# Editing a minibinder against a lancelet homing endonuclease domain

The binder covered a largely nonpolar surface made of one face of a helix, the strands that follow it, and parts of a second helix and a loop. That surface belongs to the zinc-binding loop region of a homing endonuclease domain-containing protein from Branchiostoma floridae.

Target sequence: MAAFYRQRPSNVQEASLRYRIVTKTFVSAEGCIIWKGARTRKGYGKMKVTSGGREETLSPHRLLYFLDSGLDNLDPTMQVSHLCHEKRCVNLAHLSLEQNVVNQQRKNCFAEKHCMGHPQHPDCIIIH

Starting binder, 64 residues: MIEKVKAFVKALREQGLSLNAYNMYKYLRMFLGFSKKEAKEFVKENIKIYATEEHEESNKKFLQ

Structure prediction before any mutation:
């Protein structure tokens, strides 16, 4: 679990992190905002963050969500899902904080190219 | 919205950083939920207030 998500960063660090994400992206024709930096083997974005003399590897979309949420911490059991099914996307409007079971339901929606609905959570954004 | 942008720009300048027009556009889209049209209009109206000399060429191309 990333220790970074146990408390909010300082205002100075937050601004620096937002800048790093903004400058490493481009806007797709479909309206996604695509991370251009390093990626995990499974295709998700990754970035190194140093806090308190410790270096951690974080996901840019999860970091973006946390910074904008105002939450004091981010529950490690919760997932930040891509509604658009683009693993590189860091558009806040395409992200949803939810339990793993909802995230798994979205995999079925992607496979069927149709959103089946997710009670108390946003519909998928299906790009044809 | 303008107050969040001012605070962000101020925090960056204190660290020796600045935004060009395209990066301001992306910030508005990513964090403030602006549409494409809203973000372009905001940047056009406000980049001169917050722009630095080093971004002048890239800003001109974006604002065309």
């Amino acid at each position: 679990m990333a220790a970074f998500y146990r408390q909010r960063p300082s205002n100075v660090q937050e601004a620096s992190l937002r800048y790093r994400i903004v400058t490493k992206t481009f806007v797709s024709a479909e309206g996604c905002i695509i991370w251009k930096g390093a990626r995990t083997r499974k295709g998700y974005g990754k970035m190194k963050v140093t806090s308190g003399g410790r270096e951690e590897t974080l996901s840019p979309h999860r970091l973006l969500y946390f910074l904008d949420s105002g939450l004091d911490n981010l529950d490690p059991t919760m997932q930040v899902s891509h509604l658009c099914h683009e693993k590189r996307c860091v558009n806040l409007a395409h992200l949803s904080l939810e339990q793993n079971v909802v995230n798994q339901q979205r995999k079925n929606c992607f496979a069927e190219k149709h959103c089946m609905g997710h009670p108390q959570h946003p519909d998928c954004i299906i790009i044809h | 919205m303008i107050e969040k942008v001012k605070a962000f720009v101020k925090a960056l300048r204190e660290q020796g950083l600045s935004l060009n027009a395209y990066n301001m556009y992306k910030y508005l889209r990513m964090f403030l939920g602006f549409s494409k049209k809203e973000a372009k209009e905001f940047v056009k109206e406000n980049i001169k207030i917050y722009a630095t000399e080093e971004h002048e060429e890239s800003n001109k191309k974006f604002l065309q």

Structures and outcomes alike were computed, not measured, with each effect judged by comparing predicted interfaces. Each variant was built on the baseline, the best design up to that point, and compared with it. Residues belong to the binder unless labelled as the target's.

## 1. Y22F

Scoring against the target placed Y22F below the baseline in predicted binding. Y22, in helix 2, had hydrogen-bonded to the backbone of target V27. Phenylalanine lacks the hydroxyl and kept no steady contact, which suggested that this bond held the ring in place.

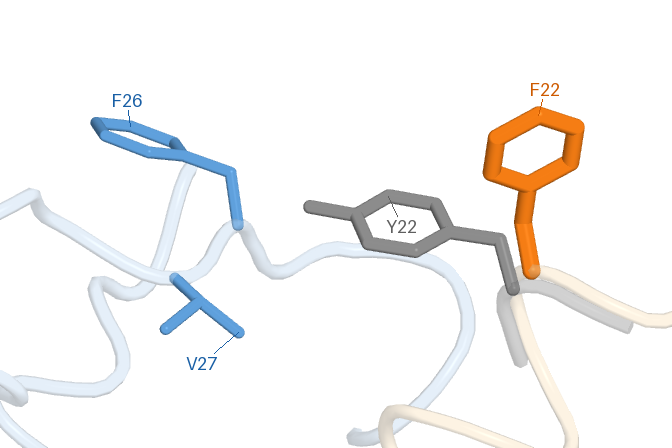
Y22F beside target F26 and V27, with the old side chain gray, the new one orange and target residues blue, as in all close-ups. Dashes in these pictures mark polar contacts in a single prediction; the discussion ignores those that don't recur across predictions.

## 2. L19V + K36E

With L19V + K36E, the complex was predicted to be more stable, and this became the baseline. The smaller V19 still rested on target Y19 from the loop between helices 1 and 2, while position 36, in helix 3, lost a marginal contact with target A29. Y25 gained target V27 and F8 lost target R18. These shifts did not clearly explain the gain.

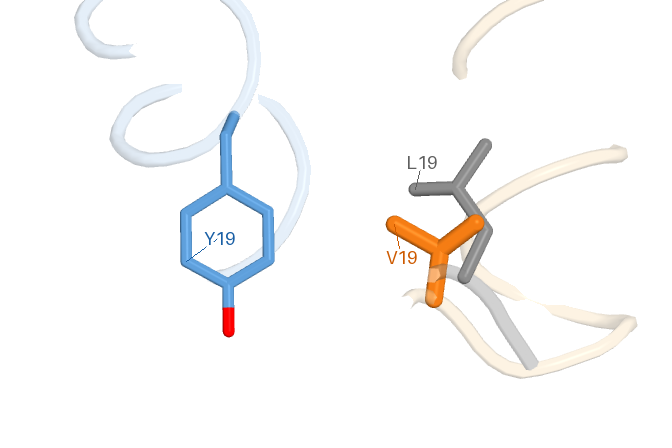
L19V beside target Y19.

## 3. V19M + Y22E + N23H + R29I

Judged against the baseline, V19M + Y22E + N23H + R29I gave far weaker predicted binding. M19 and H23 kept their predecessors' partners, and I29 settled against target I33. E22, however, lost both the packing and the hydrogen bond with target V27, and K26 lost a bond to target T25. Removing the tyrosine was a plausible cause, though it was not isolated here.

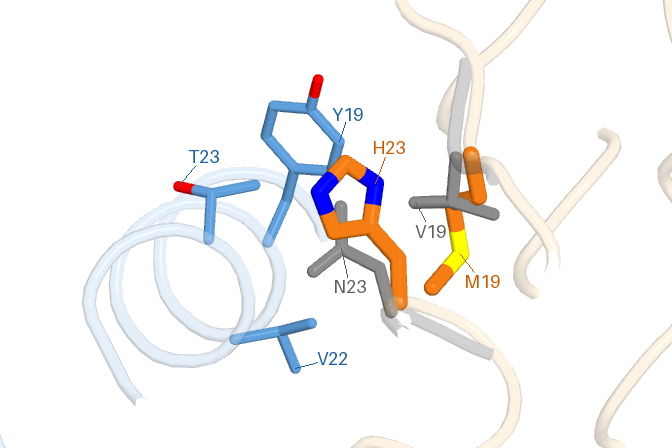
N23H and V19M with target Y19, V22 and T23.

## 4. F8T + L12K + R29K + M30F

The binder bearing F8T + L12K + R29K + M30F badly underperformed the baseline in the prediction. The model could not place it reliably, so only the old contacts were informative. In helix 1, F8 had touched target A15, and L12 target A15 and Y19. M30 had nestled among target I21, V22, T25, I33 and V90. Polar replacements in helix 1 or a rigid ring at 30 could each have spoiled this nonpolar fit.

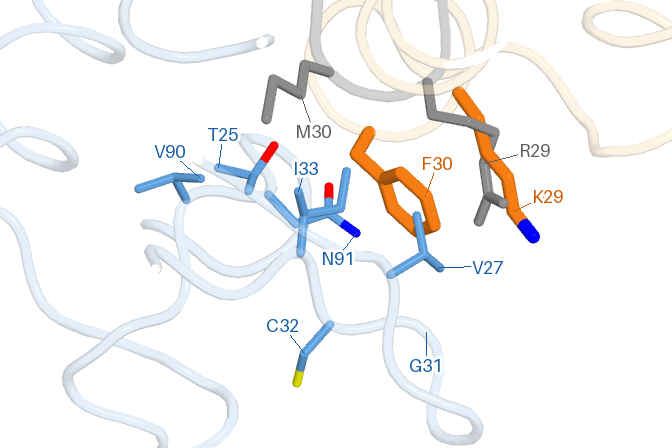
M30F and R29K laid onto the earlier design's pose, near target T25, V27, I33, V90 and N91.

## 5. S18E + K26N + F31W

Following S18E + K26N + F31W, modelled binding was severely impaired. No dependable binding arrangement emerged. S18 had only grazed target Y19, and F31 had lain against target R18, V22 and L64. K26 had hydrogen-bonded to the backbones of target V22 and T25, with a further bond to T25. Asparagine may have been too short for that role, but the edits could not be separated.

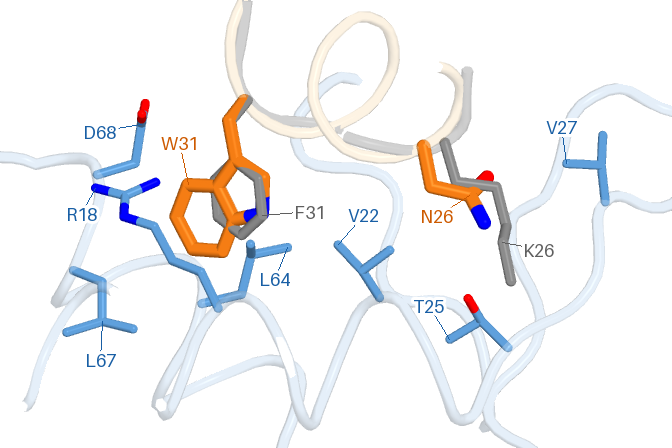
F31W and K26N laid onto the earlier design's pose, near target R18, V22, T25 and L64.

## 6. F8Y + L17P

Scoring put F8Y + L17P far below the baseline in predicted binding. Y8 added target Y19 to its contact with target A15, and P17 still touched target Y19. The losses were in helix 2, where Y22 and K26 gave up hydrogen bonds and Y25 left target V27. The added hydroxyl or the stiffened loop may have shifted how the binder sat.

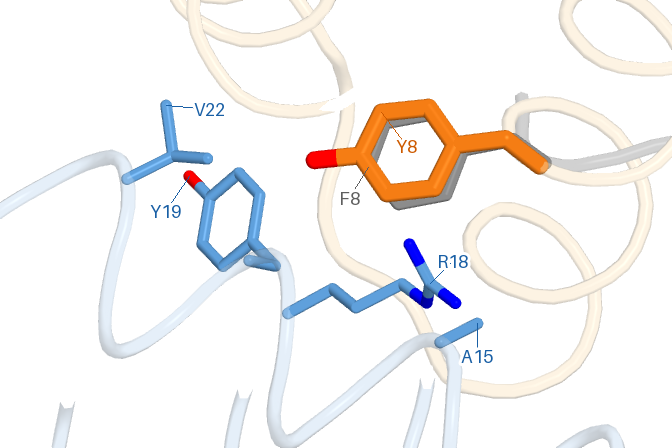
F8Y with target A15, R18, Y19 and V22.

## 7. R29I

With R29I alone, the complex was expected to be about as stable as before, so the baseline stood. Arginine had skimmed target I33 and N91, whereas isoleucine sat against I33. That nonpolar pairing apparently added little.

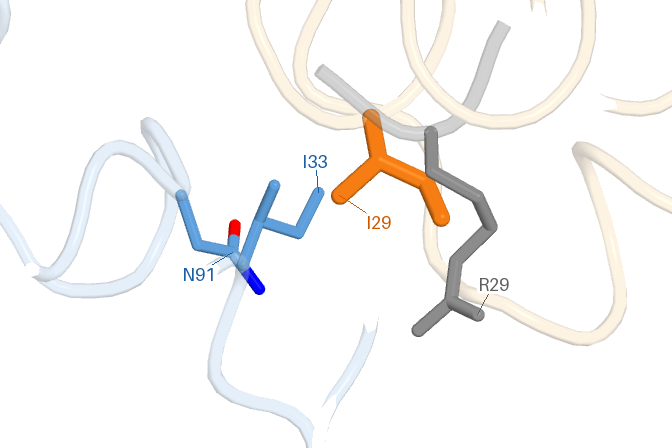
R29I with target I33 and N91.

## 8. Q15T + K26H

Relative to the baseline, Q15T + K26H greatly diminished predicted binding. The binder's position became uncertain. Q15, in helix 1, had hydrogen-bonded to the backbone of target V12, while K26 had anchored helix 2. Shortening both side chains may have weakened separate attachment points at once.

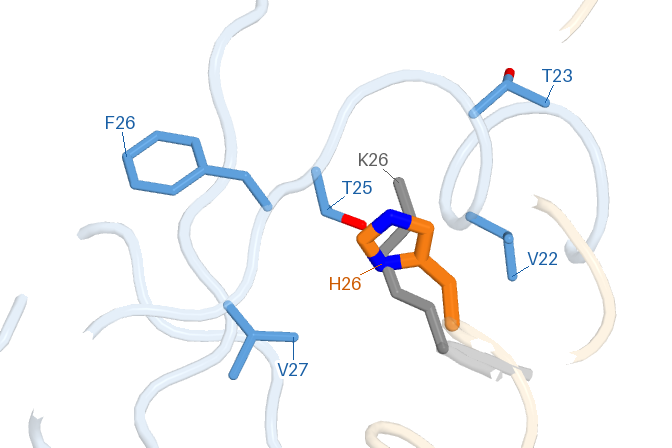
K26H near target V22, T25, F26 and V27.

## 9. Q15Y

The binder carrying Q15Y performed far worse than the baseline in the model. Tyrosine lay against target V12 and S16 but lost the hydrogen bond to the V12 backbone. Extra surface contact seemed a poor substitute for glutamine's well-placed amide.

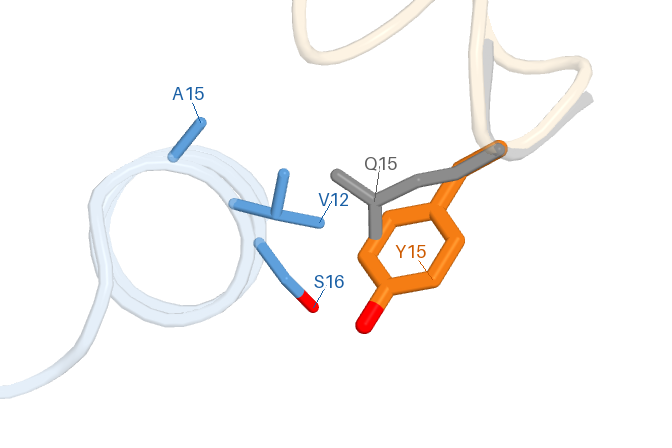
Q15Y with target V12, A15 and S16.

## 10. A11L

After A11L, the complex showed improved predicted binding, and the edit was kept. Alanine, in helix 1, had hardly reached target A15. Leucine met both target N11 and A15, probably filling spare room without disturbing its neighbours.

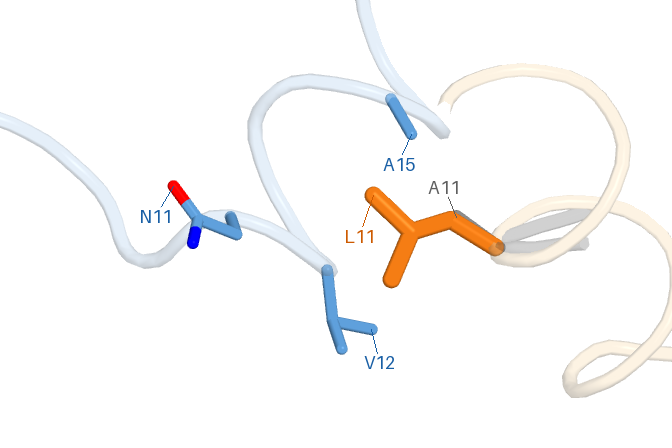
A11L with target N11, V12 and A15.

## 11. V19M + N23D + R29I

Scoring placed V19M + N23D + R29I above the baseline in predicted binding, and all three were carried forward. M19 reached target V22 as well as target Y19, while D23 kept target T23 but left V22. I29 met target I33, and F8 regained target R18. Since R29I had been neutral alone, the gain more likely involved 19 or 23. Variant 3 had shared V19M and R29I, so its loss now pointed toward Y22E or N23H.

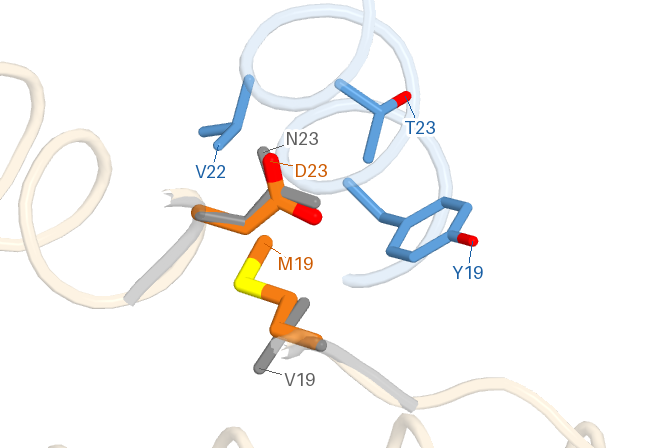
N23D and V19M with target Y19, V22 and T23.

## 12. M19I + K26R

With M19I + K26R, the modelled complex was less stable. I19 held on to neither target Y19 nor V22. R26 preserved the hydrogen bonds, but its packing moved from target V22 toward target F26. Either change could have been costly, though branching alone was an unlikely cause, since valine had served at 19.

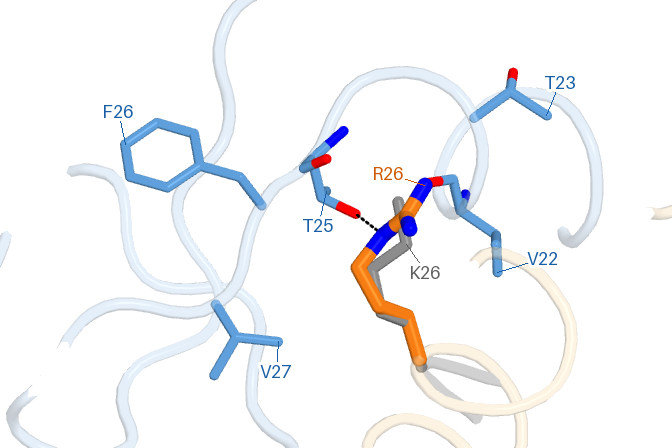
K26R with target V22, T25, F26 and V27.

## 13. L11F

Judged against the baseline, L11F reduced predicted binding. The ring touched target V12, A15 and S16 and left target N11. Meanwhile, L12 lost target A15, and Q15 lost its packing and hydrogen bond with target V12. Phenylalanine appeared to crowd out its neighbours where leucine had fitted.

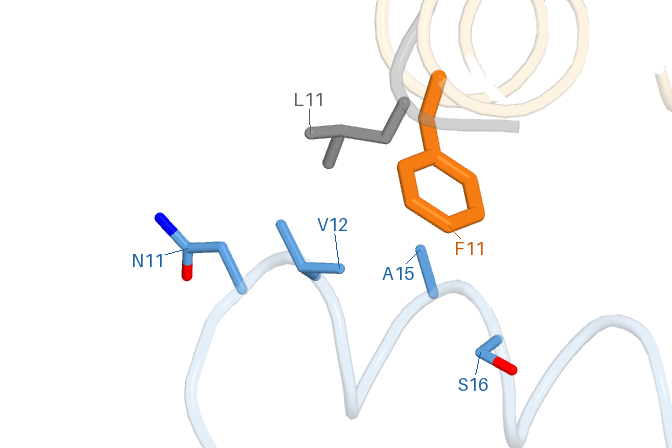
L11F with target N11, V12, A15 and S16.

## 14. L12M + K26W + E36L

The binder bearing L12M + K26W + E36L fell far short of the baseline in the prediction. It found no trustworthy placement. L12 had contacted target A15 and Y19, while E36 had only brushed target V27 and G31. A bulky tryptophan was unlikely to reproduce the hydrogen bonds of K26, making it the main, though unproven, suspect.

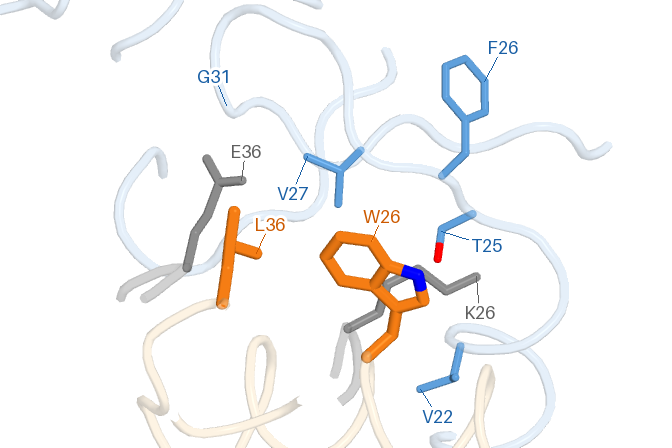
K26W and E36L near target V22, T25, V27 and G31.

## 15. I29P

Following I29P, predicted binding was impaired. Proline made only glancing contact with target I33, N91 and L92. Arginine had been tolerated with similarly light contact, so the likelier cause was proline distorting helix 2, as it lacks a backbone NH.

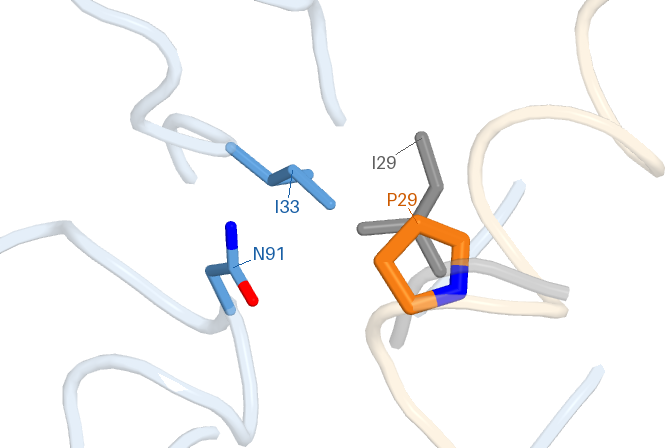
I29P with target I33 and N91.

## 16. K26H + I29F + M30V

Scoring left K26H + I29F + M30V below the baseline in predicted binding. H26 kept the hydrogen bonds but stopped resting against target T25 and V27, and F29 found no steady partner. V30 retained target I33 and gained target V27 but lost target V22, L64 and V90. Y22 also lost its hydrogen bond. Helix 2 seemed to fit less well overall, with no single edit clearly responsible.

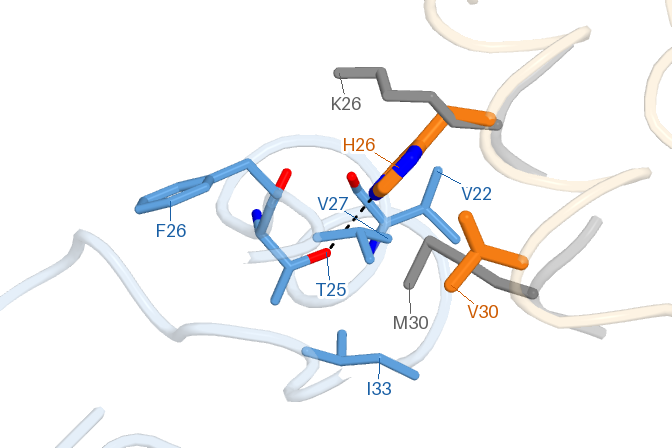
K26H and M30V near target V22, T25, V27 and I33, with the old binder laid onto the new pose.

## 17. L12Y

With L12Y, the complex was computed to be less stable. Tyrosine kept target A15 and Y19 and added a hydrogen bond to the A15 backbone. The S18 backbone also bonded to target Y19, while M30 lost target L64. The contacts did not readily explain the decline, although the larger ring may have nudged the binder.

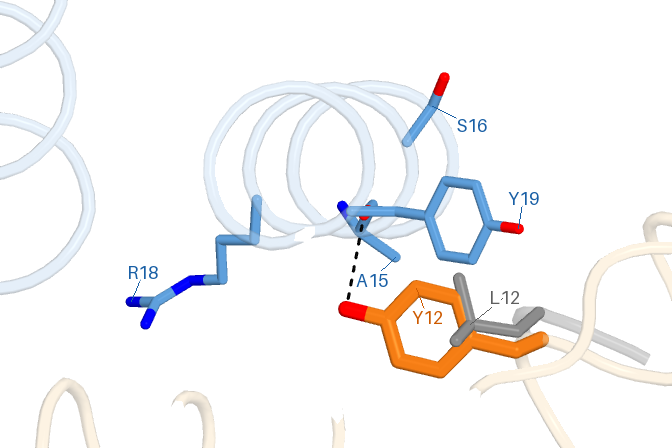
L12Y with target A15, S16, R18 and Y19.

## 18. E56A

Compared with the baseline, E56A made essentially no difference to predicted binding and was not kept. Neither side chain at this helix 4 position made steady contact with the target.

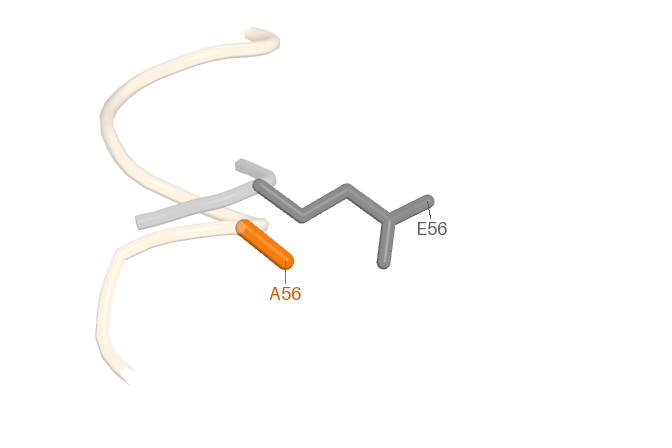
E56A, with no target residue close enough to be drawn.

## 19. R13H + E14A + F31W + S58A

The binder bearing R13H + E14A + F31W + S58A outperformed the baseline in the prediction and replaced it. Positions 13, 14 and 58 had no steady target contact before or after. W31 kept target R18, V22 and L64, added target I21 and D68, and hydrogen-bonded to the L64 backbone, which phenylalanine's ring cannot do. M30 traded target L64 for a backbone-to-backbone bond with target L92, and M19 lost target V22. Tryptophan was the likeliest contributor, though never tested alone, which suggested that variant 5 had suffered from its other edits.

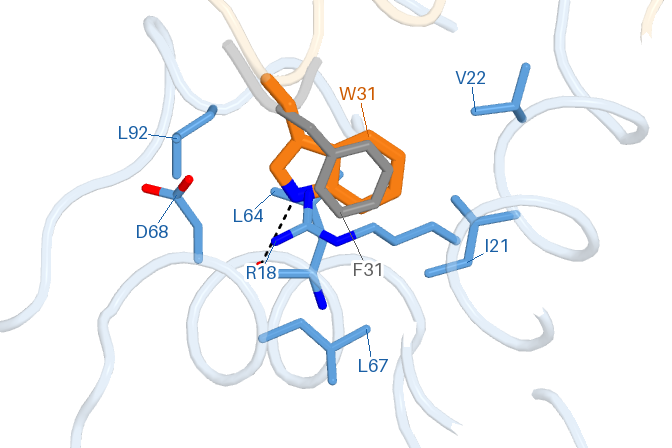
F31W with target R18, I21, V22, L64, D68 and L92.

## The final design

Variant 19 was the best overall, with a confidently modelled interface and far better predicted binding than the start. It carried A11L + R13H + E14A + L19M + N23D + R29I + F31W + K36E + S58A.

Final sequence: MIEKVKAFVKLLHAQGLSMNAYDMYKYLIMWLGFSEKEAKEFVKENIKIYATEEHEEANKKFLQ

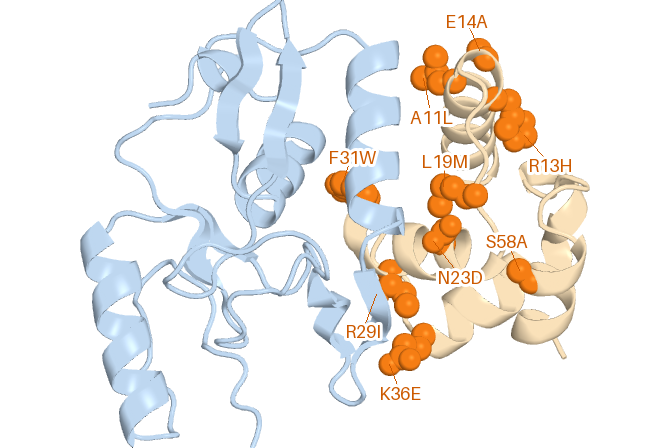
The final complex, with the target pale blue, the binder pale orange and side chains that differ from the start as orange spheres.

## What this target wants from a binder

Along the target's helix, the predictions favored nonpolar side chains of the right size: F8, L11 and L12 around target A15, and L17 and M19 on target Y19. Target V22 was the centre of the patch, surrounded by D23, K26, Y27, M30 and W31. The best design used flexible methionine at 30 to reach target I33 and V90, and tryptophan at 31 to both pack and hydrogen-bond at target L64.

The predictions also favored side chains that bonded to the target's backbone: Q15 to target V12, Y22 to target V27, and K26 to target V22 and T25. Every variant replacing one of them fared worse, although K26 was only ever changed alongside other positions.

They disfavored aromatic rings at 11, 12 and 15, removal of the hydroxyl at 22, and proline at 29, which otherwise accepted arginine or isoleucine. New contacts were often not enough to improve predicted binding, especially when an existing hydrogen bond was lost.